An antibody Fv against an Ohr peroxiredoxin

The binder covers a highly charged surface on an Ohr subfamily peroxiredoxin from Lactobacillales, where a helix ends in a loop beside another helical stretch. Every structure and outcome here comes from computation, and nothing has been measured.

Target: MDLFQNKALYHTEIVNADGLPGQVYVDEPHGLRLPVSSPLDSQAVGTNPEQLIGMALATCLNATIQAEEDRRGIPHQSQVRVVVELSKGSQGFEFFVDGQIMLPHLEQNQAEEFLKIAERRCPVSKLLAGSPNVKIRLVSPSN

Starting binder: VH: EVQLVESGGGLVQPGGSLRLSCAASGYTIDDDIIHWVRQAPGKGLEWIGGIDLVLNITIFSPKFKGRFTISADTSKNTAYLQMNSLRAEDTAVYYCARLDDVNAFAYWGQGTLVTVSS VL: DIQMTQSPSSLSASVGDRVTITCRASSSISSLRVHWYQQKPGKAPKLLIYSASFLESGVPSRFSGSRSGTDFTLTISSLQPEDFATYYCQQSRRRSTFGQGTKVEIK

This is the structural model for those sequences.
């Protein structure tokens, strides 16, 4: 099934039949299967939506950065850290996402332009675009 | 639509210099990475180097470092190939090509002929 | 830099034949970074297959690409007269390199 596309390059189906706690899995033979639970549960085991969103953004964003480094012949030295917070507002729970990109091998003005390119090309960043709860920014390397 | 137009080819004597231009145009130029590829008569494709027109980052084949330089004028969306100390073996058609989103050369110019001969 | 060793350097085949061209990478490389081009005499190269196996828009389905280890293969399932051309593989990880080309002649 091609969502808004006539030609998909990759197709995968993910199932959660349990909610939390339970499992989430890729629906294929020997597909990835992960235990899930609420991060608010003192007995929490496995992962949670906060971590899954963070992992998706961190992975896709750094893969995008790596591809853009490759196109320009720059060694891959970037690192992405994603902070995800759960907060309760008047309309229920909300996630806040802070994507932190380190580009230690680029000058500041080059790094700022590189960030803009990475944001425009990262599929996960594009999917999250328009949310006031998501920001992606440069950070200095920390010890 | 994306278009690439090379210019500046011609006849030059050994030891001479020549500058080629690649003017890029199109409706979706958010970043432009332009590469130079040459082809000697009857021979295969040979990659020279490339430049990001926005970030001004270059990459070169080690074979051409020192004799050739690549530069850009971002305001004109144009890449340049400066060739110095030209030799007979530099006789070739010189193409510019643009990298696409999947890191392939999806767009090519028509090529410009450089002939190095006495 | 990763070198692409392309074979054969030339071949002759009849219309309708299955044609196979191989490029071997000198070291491990992602299939995402291997592409195939067709070049007809007097023309610029044309992208046929990107990322080892995906057809560029407008390319006939008789063209296909595949990988086995460090060997990348371009296949034309049923050669047509318009497929007379030279074919090049390319790796695009950092510094680009091309195979030396394969000239396909139709008898």
């Amino acid at each position: 099934m091609d969502l808004f596309q006539n030609k998909a390059l990759y197709h995968t189906e993910i199932v959660n039949a349990d909610g939390l706690p339970g499992q989430v899995y890729v629906d294929e033979p020997h597909g990835l299967r992960l235990p899930v639970s609420s991060p608010l549960d003192s007995q929490a085991v496995g992962t949670n939506p906060e971590q899954l969103i963070g992992m998706a953004l961190a992975t896709c964003l750094n893969a995008t950065i790596q591809a853009e480094e490759d196109r320009r012949g720059i060694p891959h030295q970037s690192q992405v850290r994603v902070v995800v917070e759960l907060s309760k507002g008047s309309q229920g729970f909300e996630f806040f996402v802070d994507g932190q990109i380190m580009l230690p091998h680029l000058e500041q003005n080059q790094a700022e332009e590189f960030l803009k390119i990475a944001e425009r090309r990262c599929p996960v960043s594009k999917l999250l675009a328009g949310s006031p709860n998501v920001k992606i920014r440069l950070v200095s390397p920390s010890n | 639509e994306v278009q690439l137009v090379e210019s500046g080819g011609g006849l030059v004597q050994p030891g001479g210099s020549l500058r080629l231009s690649c003017a890029a145009s199109g409706y979706t130029i958010d970043d432009d990475i332009i590469h130079w590829v040459r082809q000697a008569p009857g021979k295969g494709l040979e990659w020279i180097g490339g430049i990001d027109l926005v970030l001004n980052i270059t990459i070169f084949s080690p074979k051409f470092k020192g004799r050739f330089t690549i530069s850009a004028d971002t305001s004109k969306n144009t890449a340049y190939l400066q060739m110095n100390s030209l030799r007979a073996e530099d006789t070739a058609v010189y193409y510019c090509a643009r990298l696409d989103d999947v890191n392939a050369f999806a767009y090519w110019g028509q090529g410009t002929l450089v002939t190095v001969s006495s | 830099d990763i070198q692409m060793t392309q074979s054969p350097s030339s071949l002759s085949a009849s219309v309708g034949d299955r044609v196979t061209i191989t490029c071997r990478a000198s070291s491990s490389i992602s299939s995402l970074r291997v592409h195939w081009y067709q070049q007809k005499p007097g023309k610029a190269p044309k992208l046929l297959i990107y990322s080892a196996s995906f057809l560029e828009s407008g390319v006939p389905s008789r063209f296909s690409g595949s990988r086995s280890g460090t060997d990348f293969t371009l296949t034309i399932s049923s050669l047509q007269p318009e497929d007379f051309a030279t074919y090049y593989c390319q790796q695009s990880r950092r510094r680009s390199t091309f195979g030396q080309g394969t000239k396909v002649e139709i008898k």

HC and LC mark the binder's heavy and light chains, and numbering runs sequentially along each sequence, without an antibody scheme. At the outset, HC loops surround target R71 and R72, HC D31 and HC D101 pair with target R121, and LC R33 pairs with target D70. This design is the first lead, and each mutant is built on the current lead and compared with it.

The HC I57L/LC R94G mutant shows improved predicted binding. In CDR-H2, HC I57 rests against target R72, whereas leucine lies on the hydrophobic target I74. In CDR-L3, LC R94 only grazes the target loop, but glycine makes a backbone hydrogen bond to target D70. HC H35 gains a hydrogen bond to the target R71 backbone, and HC N56 one to target Q110. A closer fit around the helix end may outweigh the loss of the salt bridges to target R121. Both edits are carried forward.

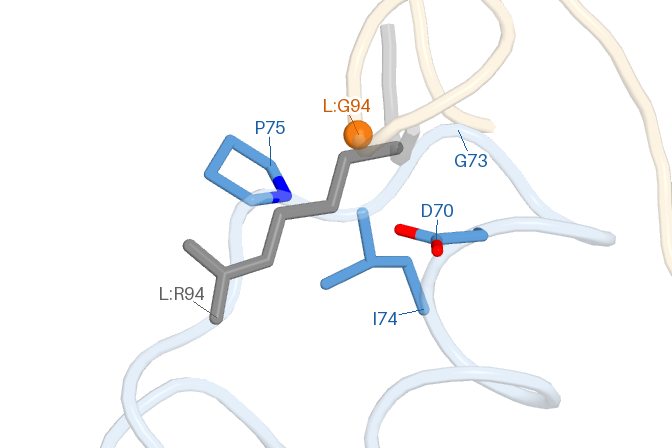
LC R94G near target D70, G73, I74 and P75, with the old binder laid onto the new pose, the old side chain gray, the new orange and target residues blue. Each close-up shows one of several predicted models, with close polar atoms joined by dashes; the text follows the consensus of the predictions, so the two can differ.

Relative to the current lead, HC L55I/L99D is predicted to be a poorer binder. Isoleucine at HC 55 leaves target E113 for R72 and Q110, while keeping F114. In CDR-H3, aspartate turns the nonpolar contact of HC L99 with target R71 into a salt bridge. The charges match, but the binder shifts and loses the HC H35 and N56 hydrogen bonds, which may cost more than the ion pair returns.

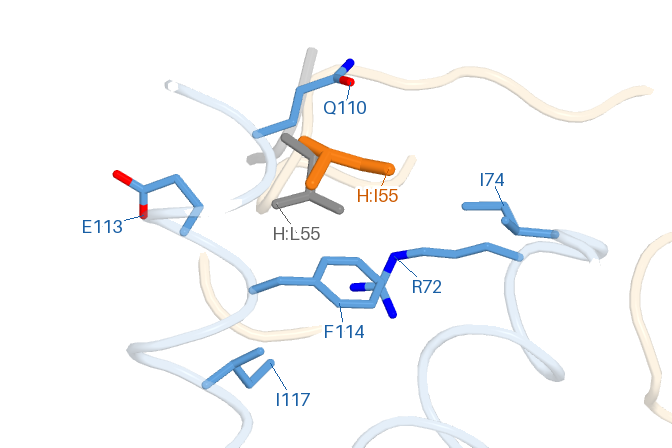
HC L55I among target R72, I74, Q110, E113, F114 and I117.

For HC D32L/I33T, the prediction is worse binding. Both positions lie in CDR-H1. Leucine gives up the salt bridge from HC D32 to target R71 and finds no lasting partner. Threonine hydrogen-bonds to target R71, where isoleucine lay against both R71 and R72. An arginine has a hydrocarbon stem as well as a charged tip, and uncovering these stems plausibly hurts. New salt bridges to target R120 and R121 do not make up the difference.

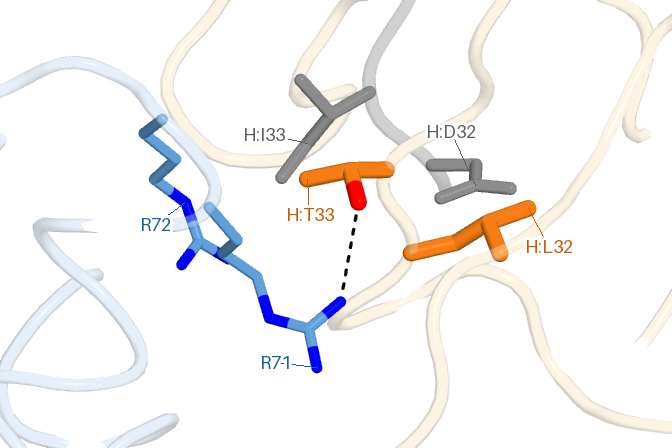
HC I33T and HC D32L beside target R71 and R72.

After HC D52Y/LC S92R, the binder is expected to bind far more loosely. HC D52 in CDR-H2 forms a salt bridge with target R72, while LC S92 in CDR-L3 only brushes target D70. The mutant cannot be placed reliably, so its contacts are unknown. Replacing the arginine's acidic partner with a bulky ring is a likely cause, though the LC edit may contribute.

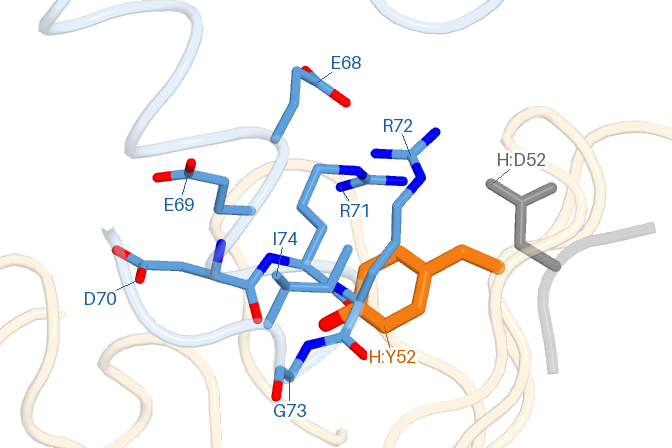
HC D52Y by target residues E68 through I74, with the mutant laid onto the lead's pose.

Adding HC I33Y/D101W/LC R95T should make binding much weaker. In the lead, HC I33 sits against target R71 and R72, HC D101 has no stable partner, and LC R95 lies on target P75. No dependable complex emerges. Tyrosine may crowd the arginines and threonine may be too short to reach the proline, but the three edits cannot be separated.

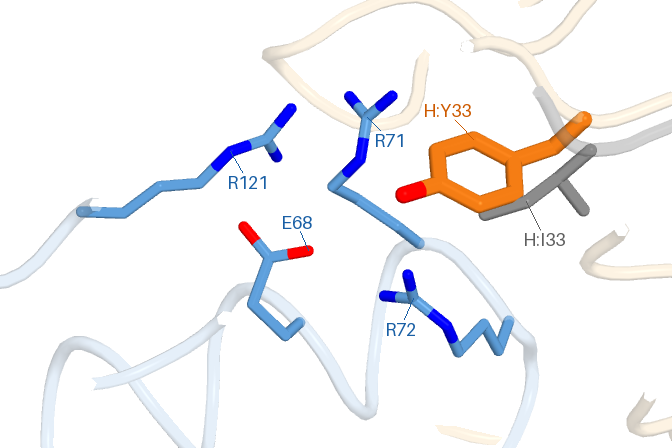
HC I33Y near target E68, R71, R72 and R121, with the mutant laid onto the lead's pose.

The HC L99D/LC R95N mutant underperforms the current lead in predicted binding. Aspartate again pairs with target R71, and the shorter asparagine loses hold of target P75. Once more the binder moves and the HC H35 and N56 hydrogen bonds break. Since both mutants carrying HC D99 behave this way, an acid here may pull the binder out of register.

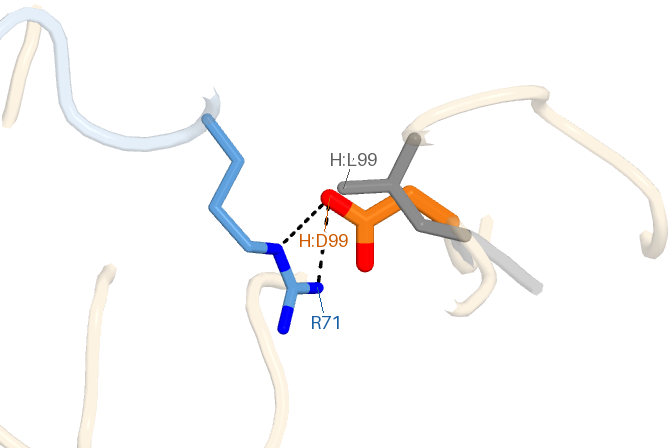
HC L99D and target R71, with the old binder laid onto the new pose.

The HC L99F/LC R33K mutant shows reduced binding in the model. Phenylalanine keeps the contact with target R71. In CDR-L1, lysine keeps the salt bridge to target D70 but lacks the arginine's close side-chain fit against it, and the HC N56 hydrogen bond also disappears. Preserving charge and hydrophobic character is apparently not enough.

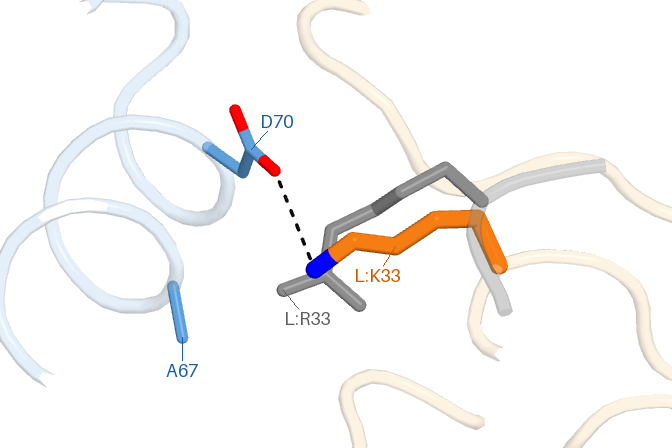
LC R33K beside target A67 and D70.

Compared with the current lead, HC N103Q/LC R33Y is predicted to be a much poorer binder. HC N103 in CDR-H3 touches target R71, next to the pairing of LC R33 with target D70. The edits lengthen the first side chain and remove the charge of the second, which could disturb both contacts together. With the mutant's placement uncertain, this remains an inference.

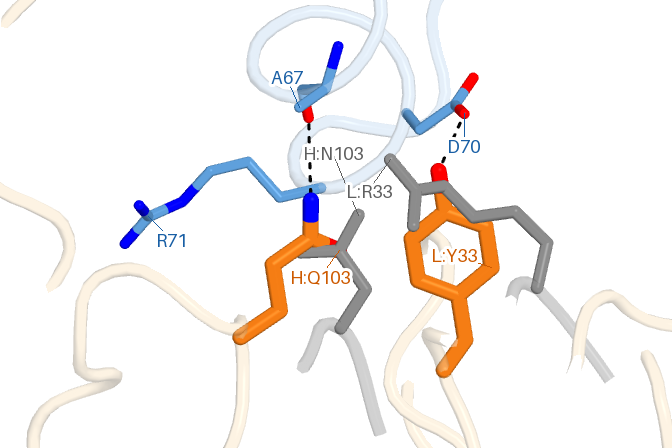
HC N103Q and LC R33Y near target A67, D70 and R71.

For HC L99W/LC R33W/G94F, the computed outcome is far worse binding. Large rings replace the leucine on target R71, the arginine paired with target D70 and the glycine whose backbone bonds to that same aspartate. No trustworthy arrangement results. Their combined bulk may be too much for the helix end, without any single ring being to blame.

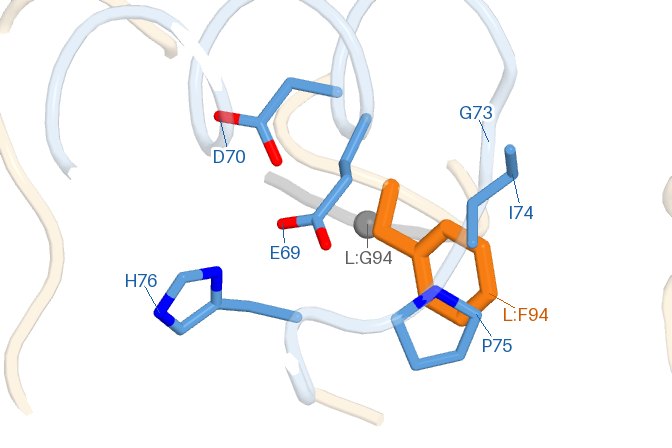
LC G94F by target E69, D70, G73, I74, P75 and H76, with the mutant laid onto the lead's pose.

After HC I33V/I59V, the binder is predicted to bind more tightly. Each edit removes one carbon and keeps a branched, nonpolar side chain. HC V33 retains target R72 but releases R71, and in CDR-H2, HC V59 retains target G73 but releases I74. HC N103 gains a hydrogen bond to target R71, so the trimming may let neighbouring residues settle more favourably. This mutant becomes the current lead.

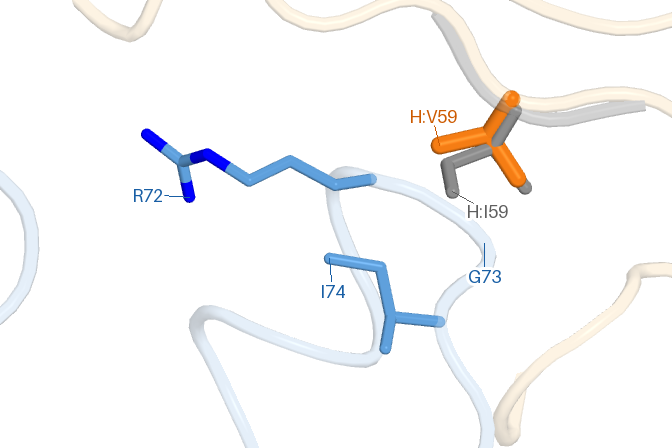
HC I59V beside target R72, G73 and I74.

Adding HC D100K/LC R33W is expected to weaken binding. HC 100 in CDR-H3 bonds to target R71 through its backbone, and this survives the charge reversal, although a lysine near arginines may be unwelcome. Tryptophan makes only glancing contact with target D70, where LC R33 formed a salt bridge and also touched target A67. That unreplaced loss is the most visible explanation.

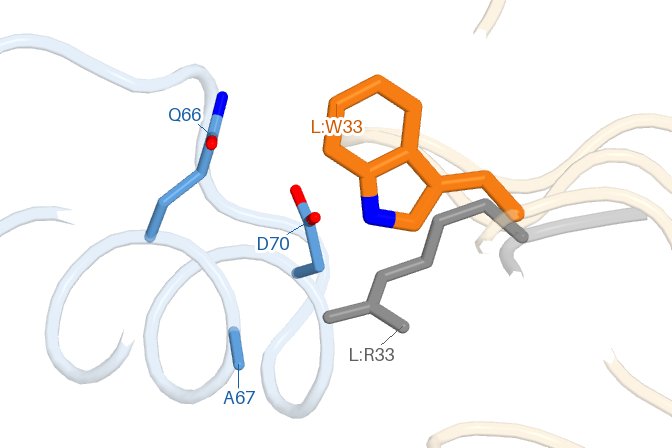
LC R33W near target Q66, A67 and D70.

The HC L99Y/N103V/LC S96P mutant outperforms the current lead in predicted binding. Tyrosine takes over the leucine's contact with target R71. Valine gives up the asparagine's hydrogen bonds to target A67 and R71 and instead lies against D70 and R71. Proline in CDR-L3 skims target G73, which serine did not steadily reach. LC R93 gains target Q66, while HC D32 loses its salt bridge. Nonpolar cover over the charged side chains may explain the gain, though no edit is isolated. All three are carried forward.

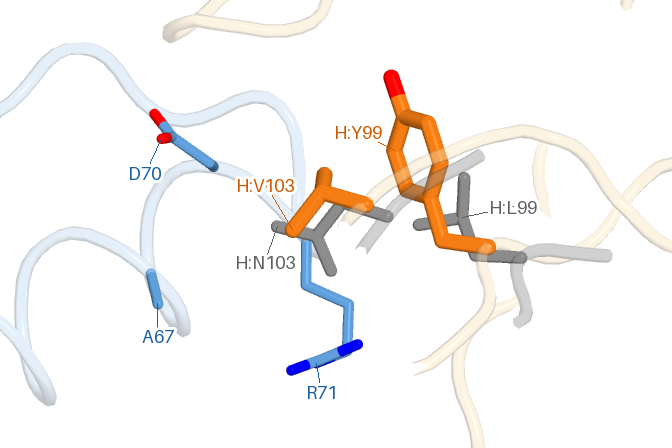
HC N103V and HC L99Y against target A67, D70 and R71.

The HC L55N/Y99Q mutant shows greatly reduced predicted binding. Polar amides replace the leucine resting on target E113 and the tyrosine resting on target R71, and the model finds no convincing way to seat the binder. Although both target residues are charged, they seem better served here by hydrocarbon surface than by additional hydrogen-bonding groups.

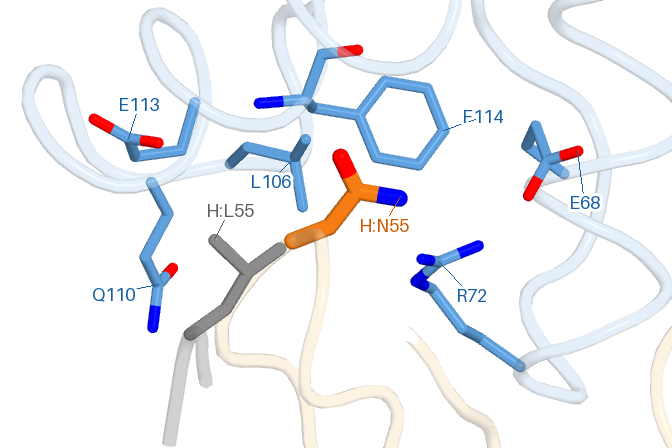
HC L55N near target E68, R72, L106, Q110, E113 and F114, with the mutant laid onto the lead's pose.

Relative to the current lead, HC L57R/LC R95P is modelled as a poorer binder. HC L57 nestles among target I74, L106 and Q110, a largely nonpolar patch that arginine abandons for a hydrogen bond to the target R72 backbone. Proline loses the contact of LC R95 with target P75. The binder shifts, breaking the HC H35 hydrogen bond and bringing HC D31 near the like-charged target E113, all of which plausibly adds to the cost.

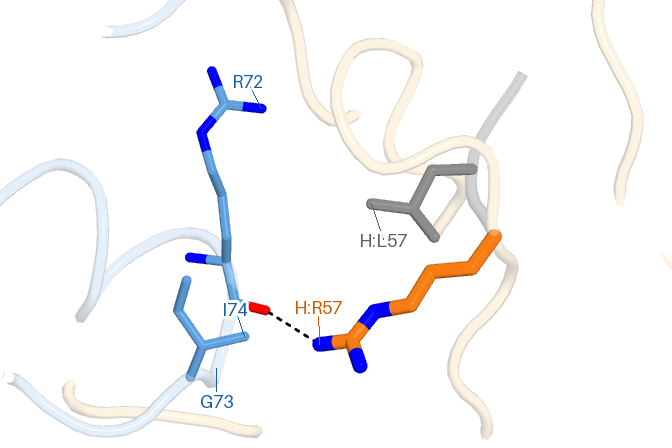
HC L57R by target R72, G73 and I74, with the old binder laid onto the new pose.

For HC D31A/V59L, the prediction is far worse binding. HC D31 in CDR-H1 only skirts target R71 and R121, and alanine meets target I117 instead. HC V59 by now touches target I74, and leucine reaches both G73 and I74, but HC L57 loses I74 and LC R95 loses target P75. The larger residue may displace its neighbours, or the acid may have helped at long range. The contacts do not fully explain so large a drop.

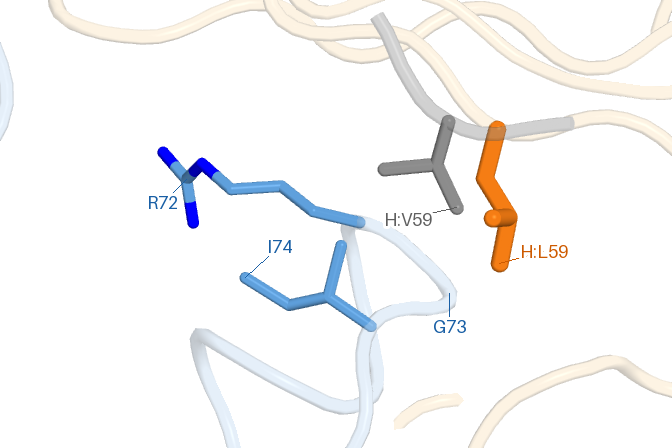
HC V59L beside target R72, G73 and I74.

After LC R33N/G94W, the binder is expected to bind about as before. Asparagine replaces the salt bridge to target D70 with a hydrogen bond. Tryptophan keeps the glycine's backbone bond to target D70, adds one to the G73 backbone and spreads over G73, I74 and P75, while LC R95 loses P75. Gains and losses may cancel, and LC 94 can evidently hold a large ring in this setting. The current lead stays.

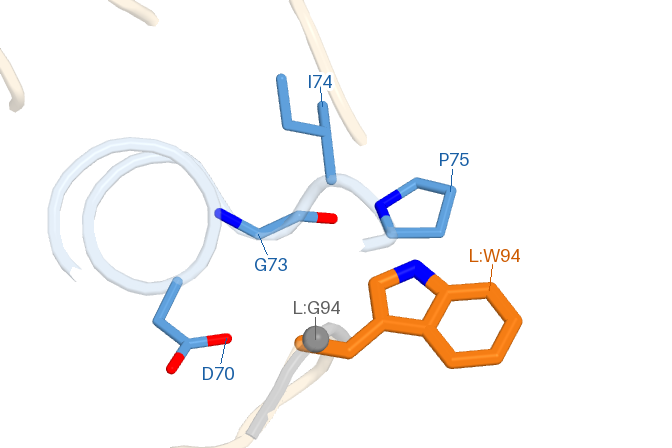
LC G94W against target D70, G73, I74 and P75.

The best design overall carries HC I33V/I57L/I59V/L99Y/N103V and LC R94G/S96P. It is predicted to bind far better than the start, with moderate confidence in the modelled interface.

Final binder: VH: EVQLVESGGGLVQPGGSLRLSCAASGYTIDDDVIHWVRQAPGKGLEWIGGIDLVLNLTVFSPKFKGRFTISADTSKNTAYLQMNSLRAEDTAVYYCARYDDVVAFAYWGQGTLVTVSS VL: DIQMTQSPSSLSASVGDRVTITCRASSSISSLRVHWYQQKPGKAPKLLIYSASFLESGVPSRFSGSRSGTDFTLTISSLQPEDFATYYCQQSRGRPTFGQGTKVEIK

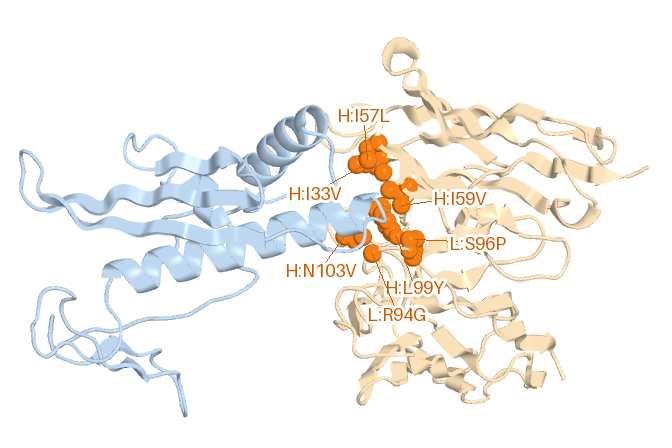
The whole final complex, with the target pale blue, the binder pale orange and side chains that differ from the start as orange spheres.

The predictions favour a binder that grips target D70 through P75, with the caution that every edit was tested alongside others. Target D70 is best met by LC R33 and R93 and the backbone of LC 94; losing LC R33 was tolerated only when asparagine came with LC W94. Target R71 favours tyrosine at HC 99 with valine at HC 103, plus a backbone hydrogen bond from HC H35. Target R72 suits an acid at HC 52 and a small nonpolar residue at HC 33. Further out, the predictions favour leucine at HC 55 on target E113, leucine at HC 57 between target I74 and L106, valine at HC 59, and the long arginine at LC 95 on target P75. They disfavour aspartate or glutamine at HC 99, polar replacements for the CDR-H2 leucines, several bulky rings added together, and extra salt bridges bought at the expense of the fit around the helix end.